# Reading an antibody interface on a DUF742 domain

The target is a DUF742 domain-containing protein from Streptomyces, and the binder is an antibody Fv with a heavy and a light chain.

Target sequence: MVRPYIRSGGRLAPSRPELRLETLVTSTARSTAGLDIEERTVVNLCRQSGALAVSEIAAHLEYDSTLVKILVSGLADSGHVNATTALPDHNLLERVLDGLRAL

Starting antibody: VH: EVQLQQSGPELEKPGASVKISCKASGYTSTKDMINWVKQSNGKSLEWIGNILFVSDRTSYNQKFKGRATLTVDKSSSTAYMQLKSLTSEDSAVYYCARVNFGELLKDYWGQGTTLTVSS VL: DIQMTQSPASLSASVGETVTITCRASKNVDENLAWYQQKQGKSPQLLVYNADFLEEGVPSRFSGSGSGTQFSLKINSLQPEDFGSYYCQHSFEPPLTFGGGTKLEIK

The predicted pose of the binder on its target:
Amino acid sequence: MVRPYIRSGGRLAPSRPELRLETLVTSTARSTAGLDIEERTVVNLCRQSGALAVSEIAAHLEYDSTLVKILVSGLADSGHVNATTALPDHNLLERVLDGLRAL
Amino acid sequence: EVQLQQSGPELEKPGASVKISCKASGYTSTKDMINWVKQSNGKSLEWIGNILFVSDRTSYNQKFKGRATLTVDKSSSTAYMQLKSLTSEDSAVYYCARVNFGELLKDYWGQGTTLTVSS
Amino acid sequence: DIQMTQSPASLSASVGETVTITCRASKNVDENLAWYQQKQGKSPQLLVYNADFLEEGVPSRFSGSGSGTQFSLKINSLQPEDFGSYYCQHSFEPPLTFGGGTKLEIK
């Protein structure tokens, strides 16, 4: 199946422009049925890892940070994730830096 | 060639601790999530836990929580599993593995480390 | 914890036969189920991920199906190299539990 954002060449913008690289993402228990591969992958990573910063998700999946923000925005709108920015937290800042170094 | 190389066989006594290493070679492992799996009697597979190299974030099977400790050394691309308070039930083969998260990434499993705990 | 009930525990079959192994999850896991093959003395090898996608290099005689709580691995026209042990594993949420395994033996 062709991925919608790939076909559109990344023309989609995040529905939640306030998302930042340090925003923490946690999955809910909502079924991933009907999600595309990228969306499902983000949800599943968060389920297996617990809360992850946007930068950590991008680093693990080797996705562009803008794409991750688009995916997380849509997933938050549909109730598959919660996106929470809790800064400055010492542990969060270290995790964001680790994600950025992996990019 | 991408490979996960585990430390060699261990022979221990009850009550001791063991630390098994899992070194990634052929690529930089800083993005990996490493899973640890126990195989008993050449059959039963049990998930012990996982660890993210990026953040040291861990998840544990409650069966092993408090006895197993997962760590990473980013500078050497090595993951470690420590298991303490050993009993004969800990005799098994232990695997480290990079597991697919639905990204169509190729799985890599270590060769396994045999632990024998003699009573 | 999500329990994975795999059946049968052992299965005897001849080369050329078709076999099916099943796996039931105690809770919905969506399509987050993998199938592994393990040859004696070797590490597990991924066959199927996300319930029905074949890993690269896996022969097309293998197929996975199912979603939610019921899953199957089907092997058409068994070959000599297909004998060994098979395991399902969910990846829905920790702990990422395995099924009890199926030993597939030559009849």

Structures and binding effects alike were computed with a model, not measured in a laboratory. Residues are numbered sequentially along each chain as shown.

## Heavy-chain CDR-H1 and the H60–E62 stretch

The first design carried two heavy-chain swaps, K31R in CDR-H1 and E103D in CDR-H3. In the starting antibody, heavy K31 lay against target residues A59, H60, E62 and A102, and its side chain hydrogen-bonded to the backbone of A102. Heavy E103 had no steady contact with the target.

The pair was predicted to strengthen binding, so it became the working design. Heavy R31 kept the hydrogen bond to the backbone of A102 and formed a salt bridge with target E62, while its own backbone hydrogen-bonded to H60. Arginine keeps lysine's positive charge on a larger head group, which probably helped it pair with the acidic E62. Heavy D103 still had no steady contact, so its share of the gain is unclear.

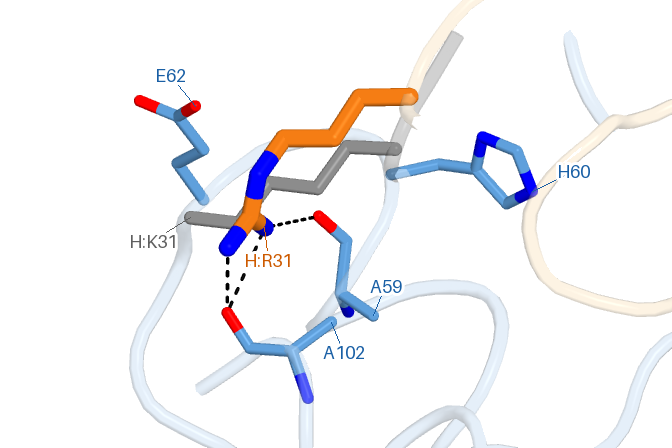
Close-up of heavy K31R, with the old side chain in gray, the new one in orange and target residues A59, H60, E62 and A102 in blue. The close-ups each come from a single predicted structure, whose polar contacts are dashed; the discussion ignores those that don't recur across predictions.

## Where both chains meet the Q48–L52 turn

The next design combined heavy S59D in CDR-H2 with light S91T in CDR-L3. Both serines had held target Q48: the side chain of heavy S59 hydrogen-bonded to its backbone, and the backbone of light S91 made a hydrogen bond to Q48.

The calculation strongly disfavored this pair, and the working design stayed as it was. The model did not settle on a reliable placement for the variant, so there are no new contacts to interpret. Nor can the drop be assigned to either swap.

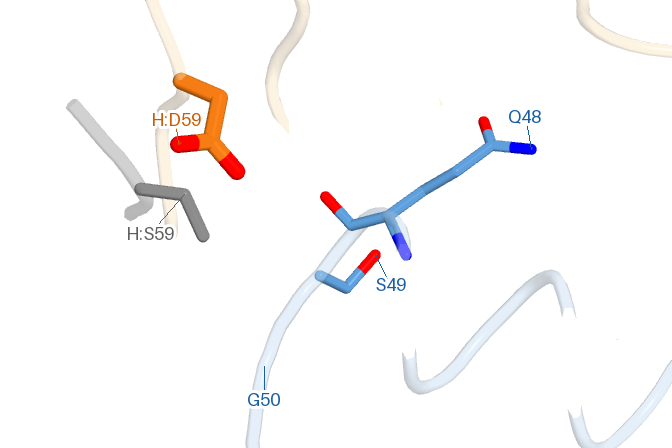
Close-up of heavy S59D, with target residues Q48, S49 and G50.

Light S91T appeared again in the following design, this time beside light N32D in CDR-L1. Light N32 hydrogen-bonded to target N44, and light S91 still made its backbone hydrogen bond to Q48.

Predicted affinity decreased sharply, and the swaps were dropped. Yet light D32 kept the hydrogen bond to N44, and light T91 kept the one to Q48. Elsewhere, heavy L105 lost its packing against N44, while heavy R31 gained contact with A59 and light L96 with Q48. These modest changes do not explain so large a drop. Light S91T had now been present in two poor designs, which is grounds for suspicion but not proof.

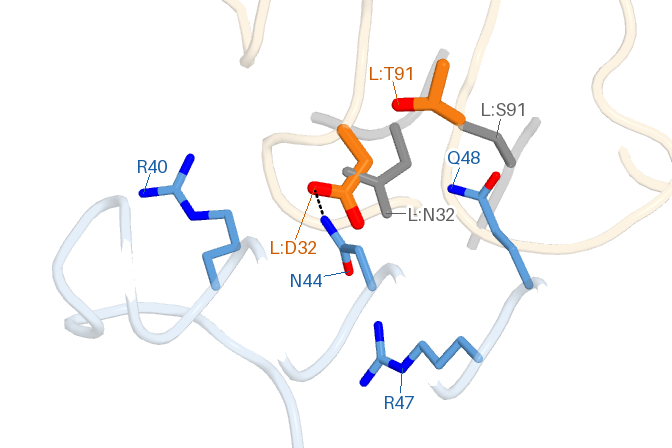
Close-up of light N32D and S91T, with target residues R40, N44, R47 and Q48.

Another design put glycine at two positions, heavy L105G in CDR-H3 and light P94G in CDR-L3. Heavy L105 had packed against target N44, and light P94 against target Q48.

This design was predicted to bind far worse than the working design, which was kept. Again the model gave no dependable placement. Glycine has no side chain to replace either packing contact, a likely part of the problem, although the two losses cannot be separated.

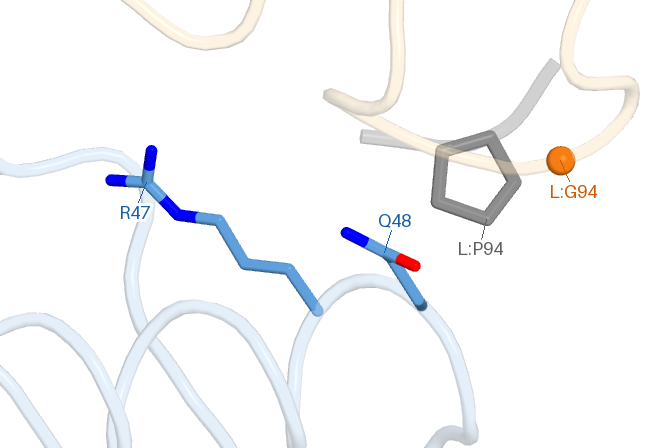
Close-up of light P94G, with target residues R47 and Q48.

Two CDR-H2 residues then changed together: heavy N50I and heavy R57K. Heavy N50 made only slight contact with target Q48 in the working design. Heavy R57 did more, hydrogen-bonding through its side chain to the backbone of A51 and packing against L52 and R95, even though R95 carries the same positive charge.

The swaps were expected to hurt binding badly and were not carried forward. With no trustworthy pose, the new contacts remain unknown. Isoleucine's side chain cannot hydrogen-bond, and lysine offers fewer hydrogen-bonding groups than arginine, so this polar stretch of backbone may have been less well served.

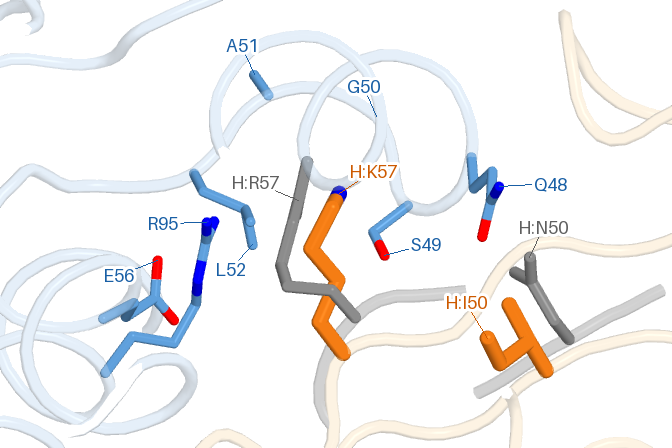
Close-up of heavy R57K and N50I, with target residues Q48, S49, G50, A51, L52, E56 and R95.

## The light-chain loops and the edge of CDR-H2

Leucine came next at two light-chain positions, E31L in CDR-L1 and P94L in CDR-L3. Light E31 only grazed target R40, while light P94 packed against Q48.

The calculation favored the pair, which became the new working design. Light L94 now packed against both Q48 and S49, and light L31 lightly touched T32 and A33. Nearby, light D30 packed against R47, light N32 gained a hydrogen bond to R47, and light F92 reached A29. Some contacts went the other way: heavy S59 and light S91 lost their hydrogen bonds to Q48, and heavy L105 no longer packed against N44. Leucine's larger greasy side chain probably helped at position 94, but the gain belongs to the pair.

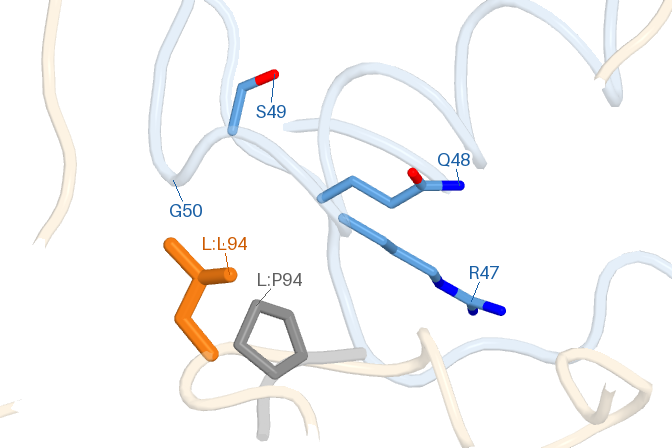
Close-up of light P94L, with target residues R47, Q48, S49 and G50.

Heavy S59D returned in this new setting, paired with heavy V99T in CDR-H3. By now heavy S59 made only light contact with target S49, and heavy V99 likewise with Q48.

Predicted affinity increased, and both swaps joined the working design. Heavy D59 packed against S49, and its side chain hydrogen-bonded to the backbone of G50. Heavy T99 touched Q48 as lightly as valine had. Aspartate's larger, more polar side chain plausibly accounts for the firmer hold at position 59. The same swap had fared badly beside light S91T, so a poor result for a pair does not condemn each member, although the background had changed too.

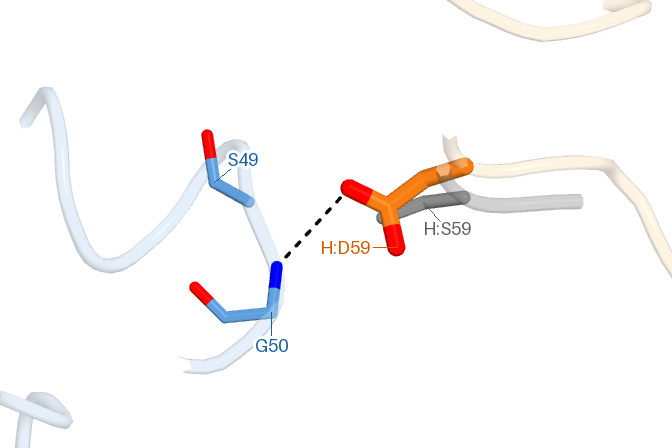
Close-up of heavy S59D, with target residues S49 and G50.

## Aromatic and acidic contacts along the helix

The following design enlarged two side chains, with heavy F101W in CDR-H3 and light S91Y in CDR-L3. Heavy F101 packed against target L45, Q48 and H60, and light S91 against Q48.

It was predicted to bind worse, so phenylalanine and serine stayed. Heavy W101 kept only Q48, and light Y91 made just slight contact with N44, R47 and Q48. Light D30 also lost its packing against R47. The added bulk may simply have fitted poorly, since larger side chains ended up with less firm contact.

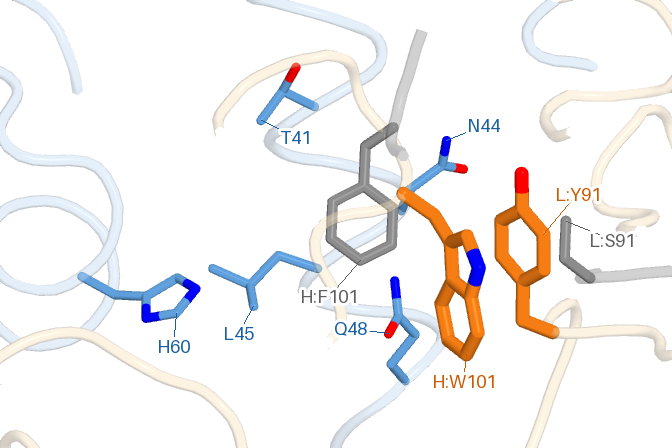
Close-up of heavy F101W and light S91Y, with target residues T41, N44, L45, Q48 and H60.

Two acids were then replaced, in heavy D103T and light D30I. In the working design heavy D103 did have a partner, forming a salt bridge with target R40 and packing against I37. Light D30 formed a salt bridge with R47, hydrogen-bonded to S31 and T32, and packed against S31 and R47.

Binding was predicted to weaken greatly, and the acids were retained. Heavy T103 only brushed T41 and L61, light I30 kept just its packing against S31, and heavy R57 lost its packing against G50. Neither replacement carries a charge, so both salt bridges to arginine disappeared, a likely reason for the drop.

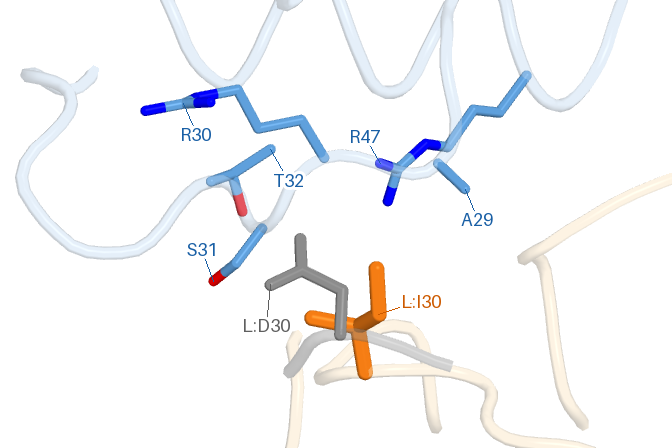
Close-up of light D30I, with target residues A29, R30, S31, T32 and R47.

## Charged anchors on the heavy chain

Heavy R31K restored the original lysine, and heavy D59T came with it. Heavy R31 had a salt bridge and packing with target E62, plus a backbone hydrogen bond to H60. Heavy D59 packed against S49 and hydrogen-bonded through its side chain to the backbone of G50.

The calculation disfavored this design, leaving the working design unchanged. Heavy K31 kept the backbone hydrogen bond and the packing against E62 but lost the salt bridge. Heavy T59 only skimmed S49, while heavy M33 gained packing against Q48. Threonine is uncharged and smaller than arginine's partner swap here required no charge change, so the clearest inference is that weaker polar contacts outweighed the gain at M33.

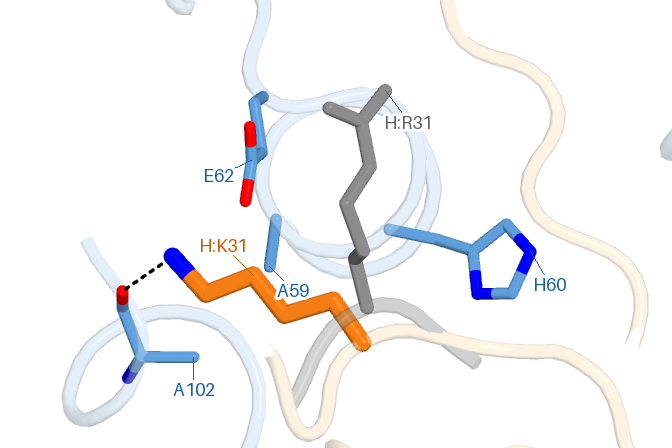
Close-up of heavy R31K, with the old binder laid onto the new pose and target residues A59, H60, E62 and A102.

Heavy R57K was tried again, now with light L94D. Heavy R57 packed against target G50 and hydrogen-bonded through its side chain to that residue's backbone. Light L94 packed against Q48 and S49.

Predicted affinity fell steeply, and neither swap was kept. The model offered no reliable arrangement to examine. Aspartate is charged and smaller than leucine, so it was probably a poor substitute for the greasy packing at position 94, but heavy R57K may have contributed as well.

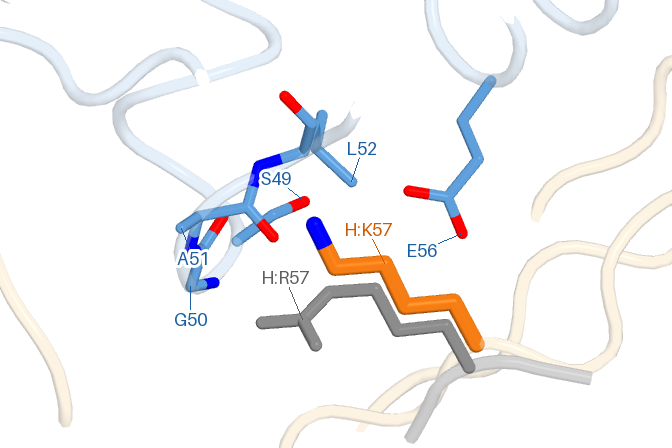
Close-up of heavy R57K, with the variant laid onto the earlier design's pose and target residues S49, G50, A51, L52 and E56.

Attention then moved to CDR-H1, with heavy T30K and heavy M33T. Heavy T30 had no steady contact with the target. Heavy M33 lightly touched L45, Q48, S49 and H60.

This pair was expected to hurt binding severely, and the working design stood. Heavy K30 still found no steady partner. Heavy T33 gained a hydrogen bond to H60, while heavy D59 lost its packing against S49. Threonine is smaller than methionine and may have covered less of the surface, but the listed contacts do not fully account for the size of the drop.

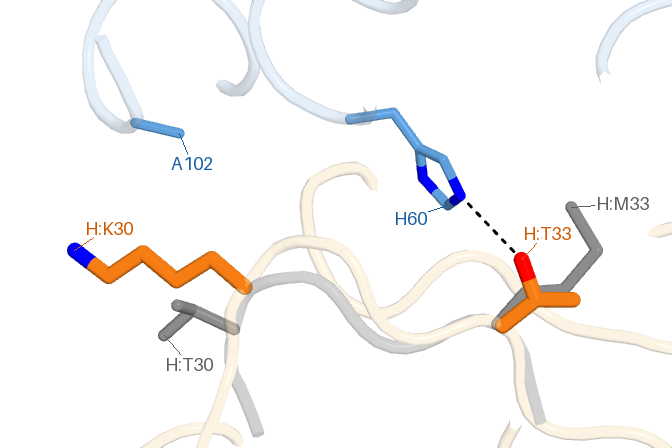
Close-up of heavy M33T and T30K, with the old binder laid onto the new pose and target residues H60 and A102.

## Light F92, light N50 and the outer loops

The next pair was heavy D32Q in CDR-H1 and light F92S in CDR-L3. Heavy D32 made slight contact with target H60, whereas light F92 packed against A29 and R47.

The design was predicted to bind much worse and was set aside. Heavy Q32 touched H60 as lightly as before, but light S92 only grazed R47. Heavy R31 lost both its backbone hydrogen bond to H60 and its salt bridge with E62, and heavy D59 lost its packing against S49. Serine is far smaller than phenylalanine and not aromatic, which fits the lost packing, though the wider disturbance cannot be assigned to one swap.

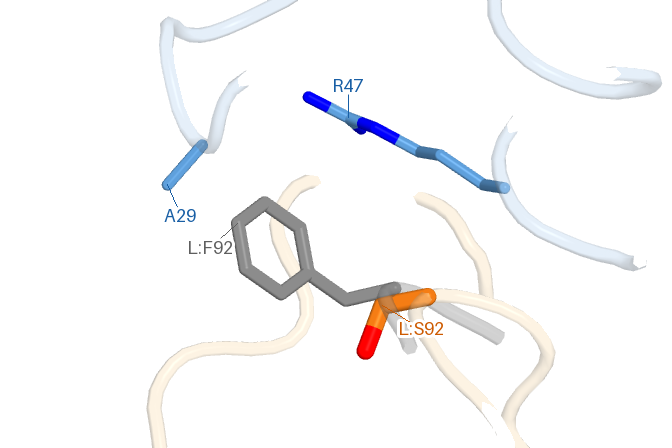
Close-up of light F92S, with target residues A29 and R47.

Light N50W in CDR-L2 was combined with light L94A in CDR-L3. Light N50 barely reached target R40 and N44, while light L94 packed against Q48 and S49.

Predicted affinity decreased, so the working design was kept. Light W50 did pack against R40 and T41, but light A94 made only slight contact with R47. On the heavy chain, M33 gained packing against Q48, V54 gained packing against A102, and R57 gained a side-chain hydrogen bond to the backbone of S49. Heavy D59, however, lost both its packing and its hydrogen bond. Alanine's small side chain probably could not replace leucine's packing, and the new contacts elsewhere did not make up the difference.

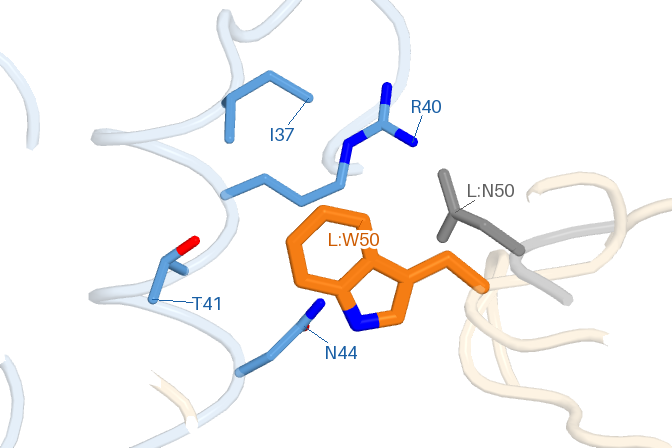
Close-up of light N50W, with target residues I37, R40, T41 and N44.

The remaining pair was heavy V54Y in CDR-H2 with heavy L104N in CDR-H3. Heavy V54 packed against target A59, and heavy L104 had no steady contact.

The calculation disfavored the change, and it was not adopted. Heavy Y54 still packed against A59, and heavy N104 still lacked a steady partner. The contacts therefore give no clear reason for the result.

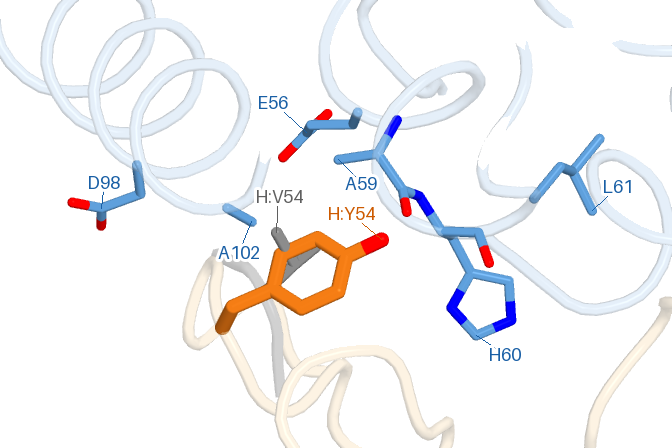
Close-up of heavy V54Y, with the old binder laid onto the new pose and target residues E56, A59, H60, L61, D98 and A102.

## The final complex

The best design overall was the working design carrying heavy K31R, S59D, V99T and E103D with light E31L and P94L. It was predicted to bind far better than the starting antibody.

Final antibody: VH: EVQLQQSGPELEKPGASVKISCKASGYTSTRDMINWVKQSNGKSLEWIGNILFVSDRTDYNQKFKGRATLTVDKSSSTAYMQLKSLTSEDSAVYYCARTNFGDLLKDYWGQGTTLTVSS VL: DIQMTQSPASLSASVGETVTITCRASKNVDLNLAWYQQKQGKSPQLLVYNADFLEEGVPSRFSGSGSGTQFSLKINSLQPEDFGSYYCQHSFELPLTFGGGTKLEIK

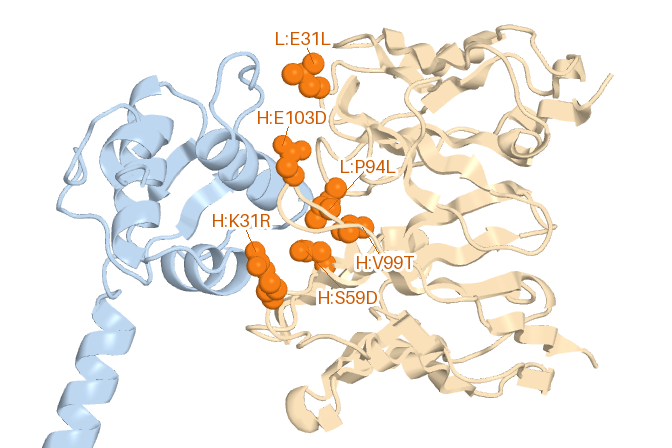
The whole final complex, with the target in pale blue, the binder in pale orange and the side chains that differ from the start as orange spheres.

## What this target wants from a binder

The predictions favor charge matched to charge. Heavy R31 faces target E62, heavy D103 faces R40, and light D30 faces R47. Arginine did better than lysine at heavy 31 in both directions of the swap, though always with a companion change. The two acids were removed only together, so their separate worth is unknown.

Around the Q48–G50 turn, the predictions favor side chains that can hydrogen-bond to exposed backbone: heavy N50, R57 and D59. Lysine at heavy 57 accompanied two large drops, but never alone. Aspartate at heavy 59 looks useful in the final setting, despite its earlier poor showing beside light S91T.

Greasy and aromatic packing completes the interface. Heavy F101 and light F92 are best kept, and leucine is the favored choice at light 94, where glycine, aspartate and alanine all appeared in weaker designs. Light S91 is also best left alone, since threonine and tyrosine there never appeared in an improved design. Each of these lessons comes from paired swaps, so single swaps would be the way to test them.

The changes to avoid are those that remove a matched charge, shrink a packing residue or add bulk where the fit already looks good. Extra contact is no guarantee either: light W50 gained packing, yet its design was still predicted to bind worse.